# Reading a minibinder's interface with a DUF952 protein

The surface this 89-residue minibinder covers is a patch of helices, strands and loops, where acidic side chains lie among aromatic rings. It belongs to the target, a DUF952 domain-containing protein from Alphaproteobacteria. Every structure and outcome here is computed, and none is measured.

Target sequence: MTMIYKICPAQIWQQAETTGFFDGAGIDLADGYIHFSSADQVAETAHLHFAGQDDLVLVEVDAVAINIVWEESRGGQLFPHLFDRLPLSAVVSVWPLGLTTDGTHQLPPHLLTV

Starting binder: NEEDEDLDENGQPSPRFERRVVRFVRRMMRKIGITDPKLQEKYIRRYKRRLKMKEFRKIMRRLIRAVENGREEDAAEEFRESVERMNQW

Predicted starting complex, target first:
């Protein structure tokens, strides 16, 4: 079982919960596919791309349940991408992604080993 | 309509539409100074994969028309931003 992670605005995630599908947020819409991070990538994603943003959720997804394509991106590393809508049946967990007073995010401890 | 003309009988991007997109991508790479052949092949492959997505085909039609209508600088800026995202996300 391989877990992958999406950071997105909580309001957009709430919409996905009513329809049963997440169709992307932010740059997913500009590029036409859904971007994820692996466990060892998500902390840097939060730092580089979501710094200072509140009202976010962290979504944990079972990559084996969907057709993930791993493509080279940041730092020459492979990142998981989905060229389809994300069915919520593939979602394992959802956490609020809180900000500290320093403007950094409070990730679950198992994602801080990067 | 335009969507139907850009797909083959199986609902995949037609060879004609793919050639138009590849031509556009090559033109944009020249414009912004991407000359390494291996990198060029990578970006062409990445763009072709995205064509299976309807919303991306709409974006490509808009950008190709922008070049045809003399707004090449605008299309190049969007292309540069797309390439940057491919290397950051």
């Amino acid at each position: 079982m391989t877990m992958i992670y999406k950071i997105c605005p909580a309001q957009i995630w709430q919409q996905a919960e009513t329809t049963g599908f997440f169709d992307g947020a932010g740059i997913d819409l500009a590029d036409g596919y859904i971007h994820f991070s692996s466990a060892d990538q998500v902390a840097e994603t939060a730092h580089l791309h979501f710094a200072g943003q509140d009202d976010l959720v962290l979504v944990e997804v079972d990559a084996v349940a969907i057709n993930i394509v791993w493509e080279e991106s940041r730092g020459g590393q492979l990142f998981p991408h989905l060229f389809d809508r994300l069915p919520l049946s593939a979602v394992v967990s959802v956490w609020p992604l809180g900000l500290t007073t320093d403007g950094t995010h409070q990730l679950p401890p198992h994602l801080l080993t990067v | 309509n335009e969507e139907d003309e850009d797909l083959d009988e199986n609902g995949q991007p037609s060879p004609r539409f793919e050639r138009r997109v590849v031509r556009f991508v090559r033109r944009m790479m020249r414009k912004i100074g991407i000359t390494d052949p291996k990198l060029q092949e990578k970006y062409i492959r990445r763009y072709k994969r995205r064509l299976k997505m309807k919303e991306f085909r709409k974006i490509m039609r808009r950008l190709i028309r922008a070049v045809e209508n003399g707004r090449e600088e605008d299309a190049a800026e969007e292309f540069r931003e797309s390439v940057e995202r491919m290397n950051q996300w």

Each variant is built on the current lead, initially the starting binder, and compared with it. Swaps are always in the binder.

## Variant 1

Is the binder predicted to attach better after the loop swap Met53Ile, plus Phe56Tyr and Ile59Phe in helix 4?

Prediction: No, it attaches far less well, and the lead stays. Ile53 keeps methionine's contact with target Phe83 and adds Gly32. Tyr56 presses closer to target Asp31, while Phe59 loses a faint touch on Leu29 and Ala30. Binder Arg85 stops resting against Asp31, which may matter, but no swap is isolated.

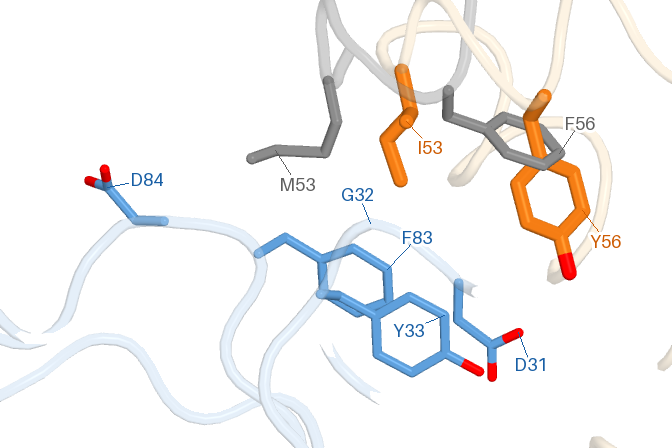
Met53Ile and Phe56Tyr near target Asp31, Gly32 and Phe83, with old side chains gray, new ones orange and target residues blue. Here and below, any dashes link polar atoms that lie close in one sampled model; only those that persist from model to model count as bonds in the text.

## Variant 2

Would a variant with Met53Lys, Ile59Lys and, in helix 5, Arg85Lys improve on the current lead?

Prediction: No, it is a large setback. Lys53 trades target Phe83 for Gly32, and Lys59 only grazes Ala30. Binder Arg85 lies against target Ile27 and forms a salt bridge with Asp31, whereas lysine merely brushes Asp31. Losing that bridge is a plausible cause.

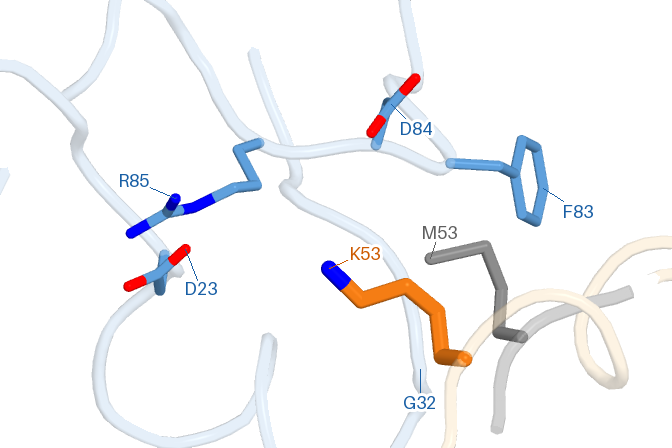
Met53Lys near target Gly32, Phe83 and Asp84.

## Variant 3

Do Met53Lys, Ile59Leu and Arg85His render the binder less effective in the model?

Prediction: Yes, far less effective. No reliable bound arrangement emerges, so new contacts cannot be read. Histidine, shorter than arginine and mostly neutral, is probably a poor partner for target Asp31, though the other swaps may contribute.

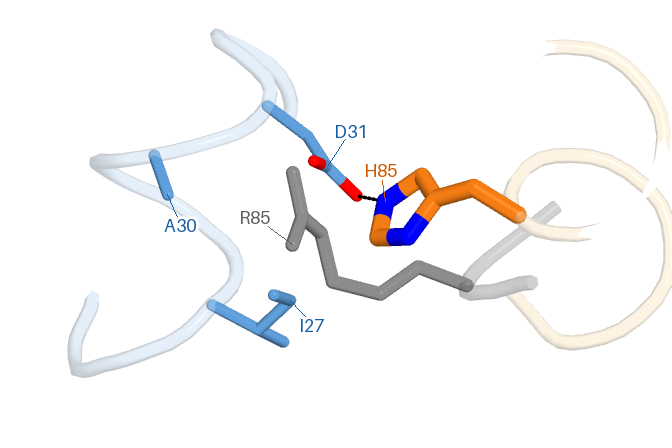
Arg85His near target Ile27, Ala30 and Asp31.

## Variant 4

Is attachment expected to improve with Leu7Asp in an early loop, Arg46Met in helix 3 and Trp89Gln at the C-terminus?

Prediction: No, the binder attaches less well. Position 7 stays clear of the target. Met46 still touches target Glu71 but loses arginine's salt bridge there and its hydrogen bond to the Glu72 backbone. Gln89 gains hydrogen bonds but gives up tryptophan's packing against target Ile27, His49 and Phe50. Either loss could be responsible.

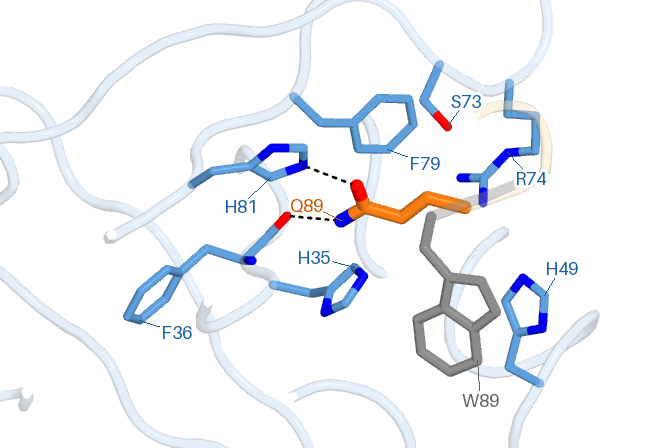
Trp89Gln among target His35, His49, Phe79 and His81.

## Variant 5

Would adopting Phe56Thr, with Arg85Gln and Gln88Met in helix 5, give a better modelled binder?

Prediction: No, it is a setback. Thr56 only skims target Asp31 and Gly32. Gln85 hydrogen-bonds to Asp31 but lacks arginine's charge and its Ile27 contact. The backbone at 88 keeps its bond to target Arg74 and loses those to His49 and Ser73. The cost may be shared.

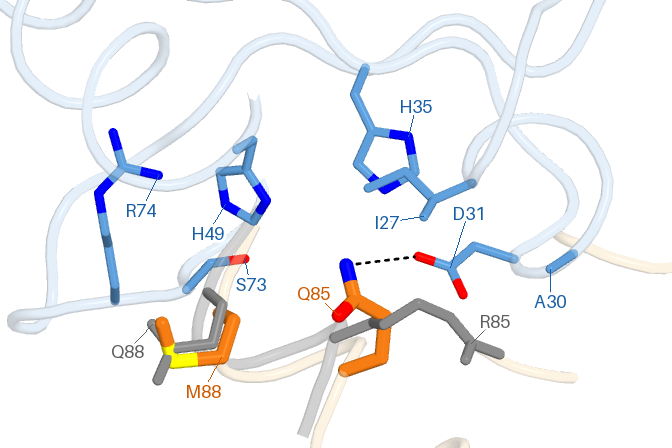
Arg85Gln and Gln88Met near target Asp31, His49, Ser73 and Arg74.

## Variant 6

Does Met53Ser alone make the binder less effective in the model?

Prediction: No, it is more effective, and this variant becomes the current lead. Serine sits against target Gly32, where methionine leans on Phe83. Binder Ile59 now meets target Ala30, and Trp89 adds hydrogen bonds to Ser37 and the Phe36 backbone. A small side chain may let this loop settle closer to the target.

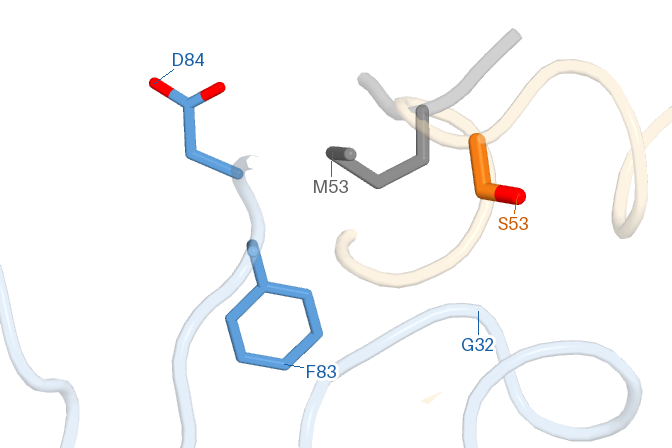
Met53Ser beside target Gly32, Phe83 and Asp84.

## Variant 7

Is the binder predicted to attach better after Lys54Arg in helix 4, Gln88Leu and Trp89Phe?

Prediction: No, about as before, so the lead stays. Position 54 makes no lasting contact either way. Leu88 gains packing with target His49 but loses a backbone bond to Ser73. Phe89 keeps Ile27, His35 and His49 while reaching less of the pocket. The salt bridge to target Glu71 passes from binder Arg46 to Arg50. Gains and losses may cancel.

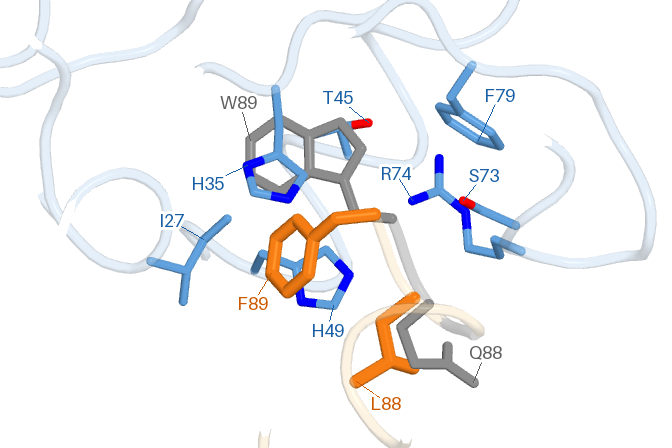
Trp89Phe and Gln88Leu near target Ile27, His35 and His49.

## Variant 8

Would the Arg85Glu variant be a modelled improvement on the current lead?

Prediction: No, it is a large setback. The model finds no dependable placement for the binder. A negative charge replaces the partner of target Asp31, so repulsion probably compounds the lost salt bridge.

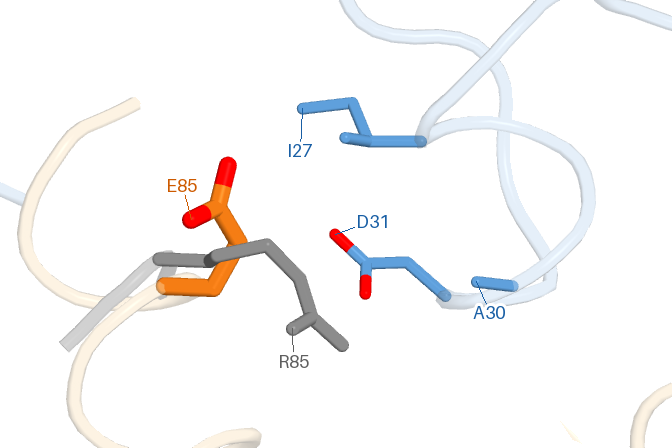
Arg85Glu near target Ile27, Ala30 and Asp31.

## Variant 9

Does Leu39Glu, in helix 3, reduce predicted binding?

Prediction: No, the binder is about equally effective, and the lead is kept. Neither side chain holds a contact with the target. The salt bridge from binder Lys42 to target Glu72 disappears, suggesting it is dispensable.

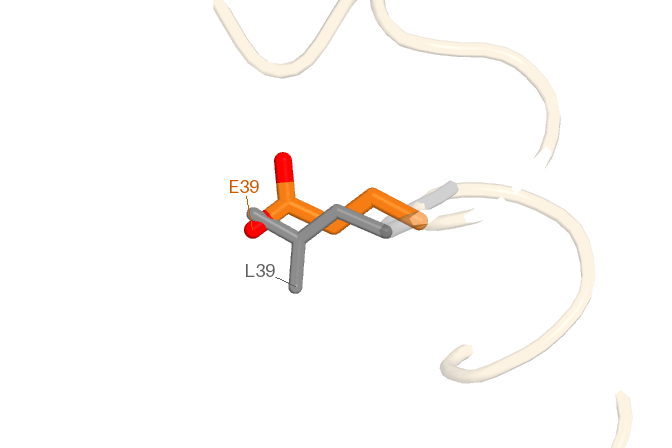
Leu39Glu, with no target residue close enough to draw.

## Variant 10

Is the binder expected to attach better after Arg85Lys alone?

Prediction: No, it attaches far less well. Lysine keeps the charge yet holds neither target Ile27 nor Asp31. Arginine's longer reach and flat guanidinium group, able to both pack and pair with a carboxylate, seem to be what this site needs.

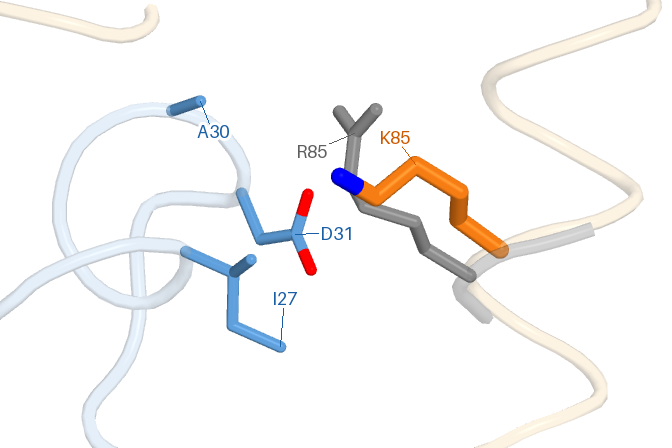
Arg85Lys near target Ile27, Ala30 and Asp31.

## Variant 11

Would Phe56Leu improve on the current lead's predicted binding?

Prediction: No, it is a setback. In the lead, Phe56 covers target Asp31 and Gly32, but leucine reaches only Gly32. Binder Arg50 also loses its salt bridge to Asp31, while gaining a hydrogen bond to Tyr33. A broad ring may cover this stretch better.

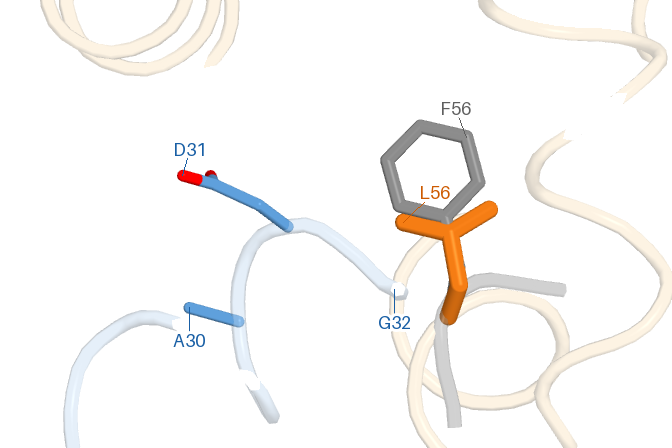
Phe56Leu beside target Ala30, Asp31 and Gly32.

## Variant 12

Does Trp89Gln alone render the modelled binder less effective?

Prediction: Yes, less effective. Glutamine keeps target Ile27 and His35 but loses Thr45, His49, Phe50 and Phe79, along with hydrogen bonds to Phe36, Ser37 and His81. A slim polar side chain seems to fill this ring-lined pocket poorly.

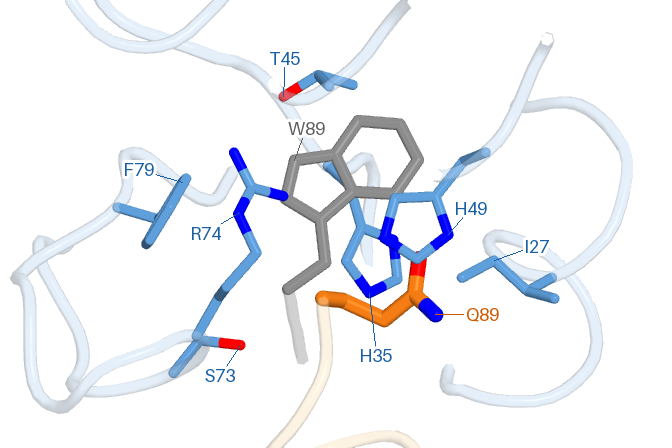
Trp89Gln among target Ile27, His35, His49 and Phe79.

## Variant 13

Is attachment predicted to improve with Asp6Glu in helix 1, Glu55Ala in helix 4 and Trp89Phe?

Prediction: Yes, it attaches better, and all three swaps enter the current lead. Position 6 stays off the interface. Ala55 rests against target Gly32, where glutamate only grazes Leu29, and binder Ser53 gains a hydrogen bond to the Gly32 backbone. Phe89 retains target Ile27, His35 and His49 but loses outer contacts. Removing bulk and negative charge at 55 may help near this acidic patch, though that swap is not isolated.

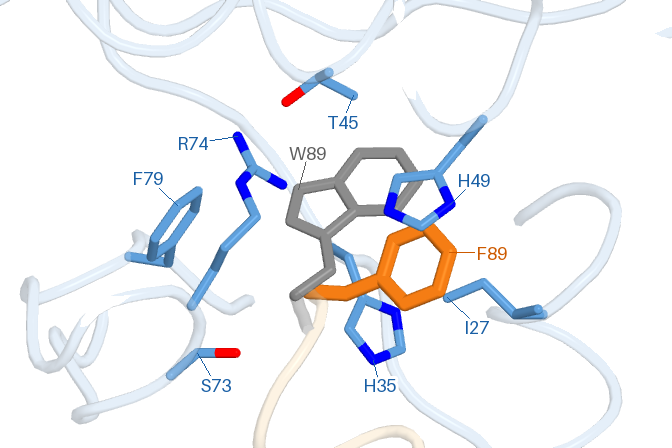
Trp89Phe among target Ile27, His35, His49 and Phe79.

## Variant 14

Would Arg85Glu and Asn87Asp in helix 5, with Phe89Met, be a modelled improvement?

Prediction: No, they are a setback. Glu85 still touches target Ile27 but puts like charge beside Asp31. Asp87 preserves the backbone bond to target Arg74, and Met89 keeps phenylalanine's contacts while adding Phe79. The charge reversal is the likeliest cause, given variant 8.

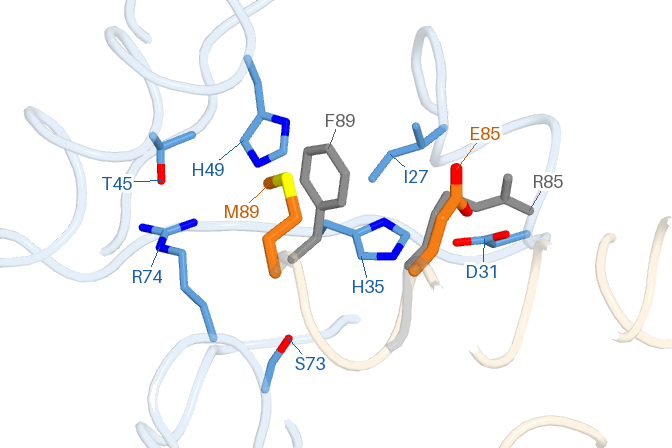
Phe89Met and Arg85Glu near target Ile27, Asp31, His35 and His49.

## Variant 15

Do Arg50Gln in helix 3, Arg85Leu and Asn87Gln weaken predicted binding?

Prediction: Yes, greatly. No trustworthy complex forms in the model. In the lead, binder Arg50 hydrogen-bonds to target Tyr33 and lies against Phe83, while Arg85 pairs with Asp31. Losing Arg85 might suffice, so the effects of the other swaps remain unknown.

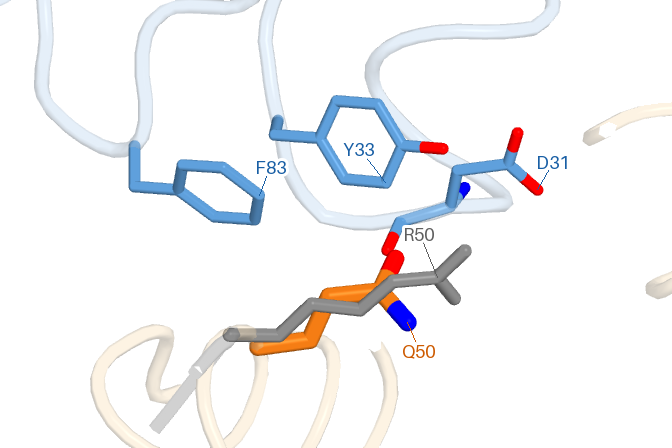
Arg50Gln near target Asp31, Tyr33 and Phe83.

## Variant 16

Is the binder expected to attach better after Asp8Glu in the early loop, Glu68Arg in helix 4 and Phe89Trp?

Prediction: Yes, it attaches better, and this variant becomes the current lead. Positions 8 and 68 have no lasting target contact. Tryptophan reaches target Phe50 again, and the backbone of binder Gln88 regains its bond to His49. The larger ring plausibly helps, but the distant swaps, including a rise in positive charge, may also contribute.

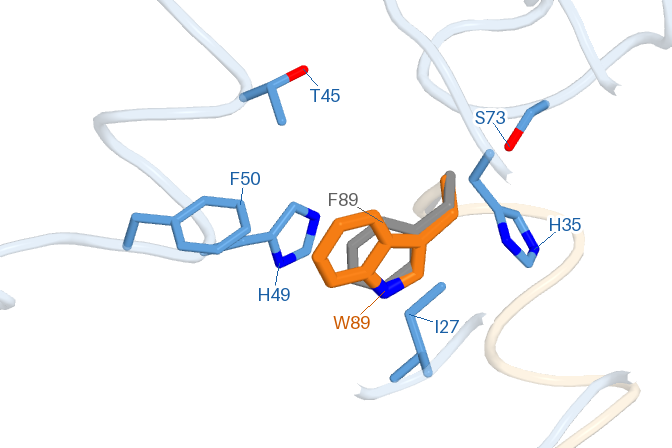
Phe89Trp among target Ile27, His35, His49 and Phe50.

## Variant 17

Would Lys52Phe at the end of helix 3, Ser53Leu and Ala55Thr improve on the current lead?

Prediction: No, they are a setback. Phe52 loses lysine's faint touch on target Val69 and Phe83. Leu53 keeps Phe83 but loses serine's hydrogen bond to the Gly32 backbone. Thr55 makes its own bond there, yet binder Phe56 loses Gly32. Added bulk may crowd this corner.

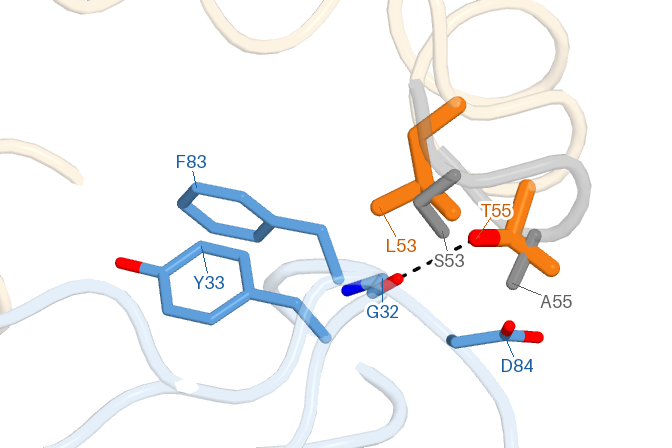
Ser53Leu and Ala55Thr near target Gly32, Tyr33 and Phe83.

## What this target wants

The best design is variant 16, predicted to bind far better than the start, with a confidently modelled interface. It carries Asp6Glu, Asp8Glu, Met53Ser, Glu55Ala and Glu68Arg, with Trp89 restored.

Final binder: NEEDEELEENGQPSPRFERRVVRFVRRMMRKIGITDPKLQEKYIRRYKRRLKSKAFRKIMRRLIRAVRNGREEDAAEEFRESVERMNQW

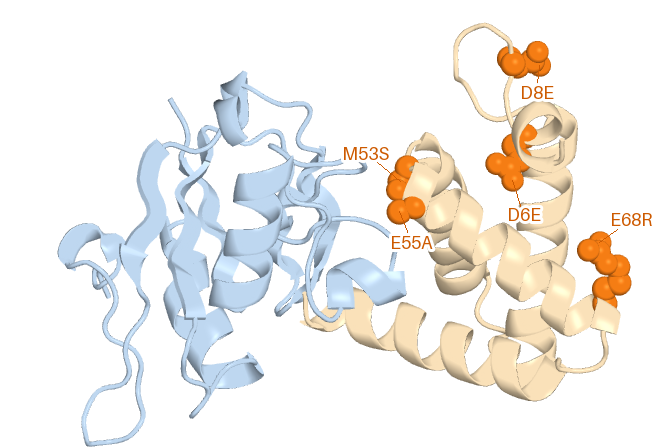
The final complex, with the target pale blue, the binder pale orange and side chains that differ from the start as orange spheres.

The predictions favor arginine at binder position 85, against target Ile27 and Asp31. Every variant replacing it fares worse, even with lysine. They favor an aromatic residue at 89, probably tryptophan, among target Ile27, His35, His49 and Phe50. Binder residues 86 to 88 attach through their backbone, chiefly to target Ser73 and Arg74.

Around target Gly32, the predictions favor small residues, serine at 53 and perhaps alanine at 55, with phenylalanine at 56. Binder Arg46 and Arg49 pair with target Glu71, and Arg50 meets Tyr33 and Phe83, though none of these arginines is tested alone. The predictions argue against negative charge beside target Asp31, glutamine at 89, leucine at 56 and bulk at 53.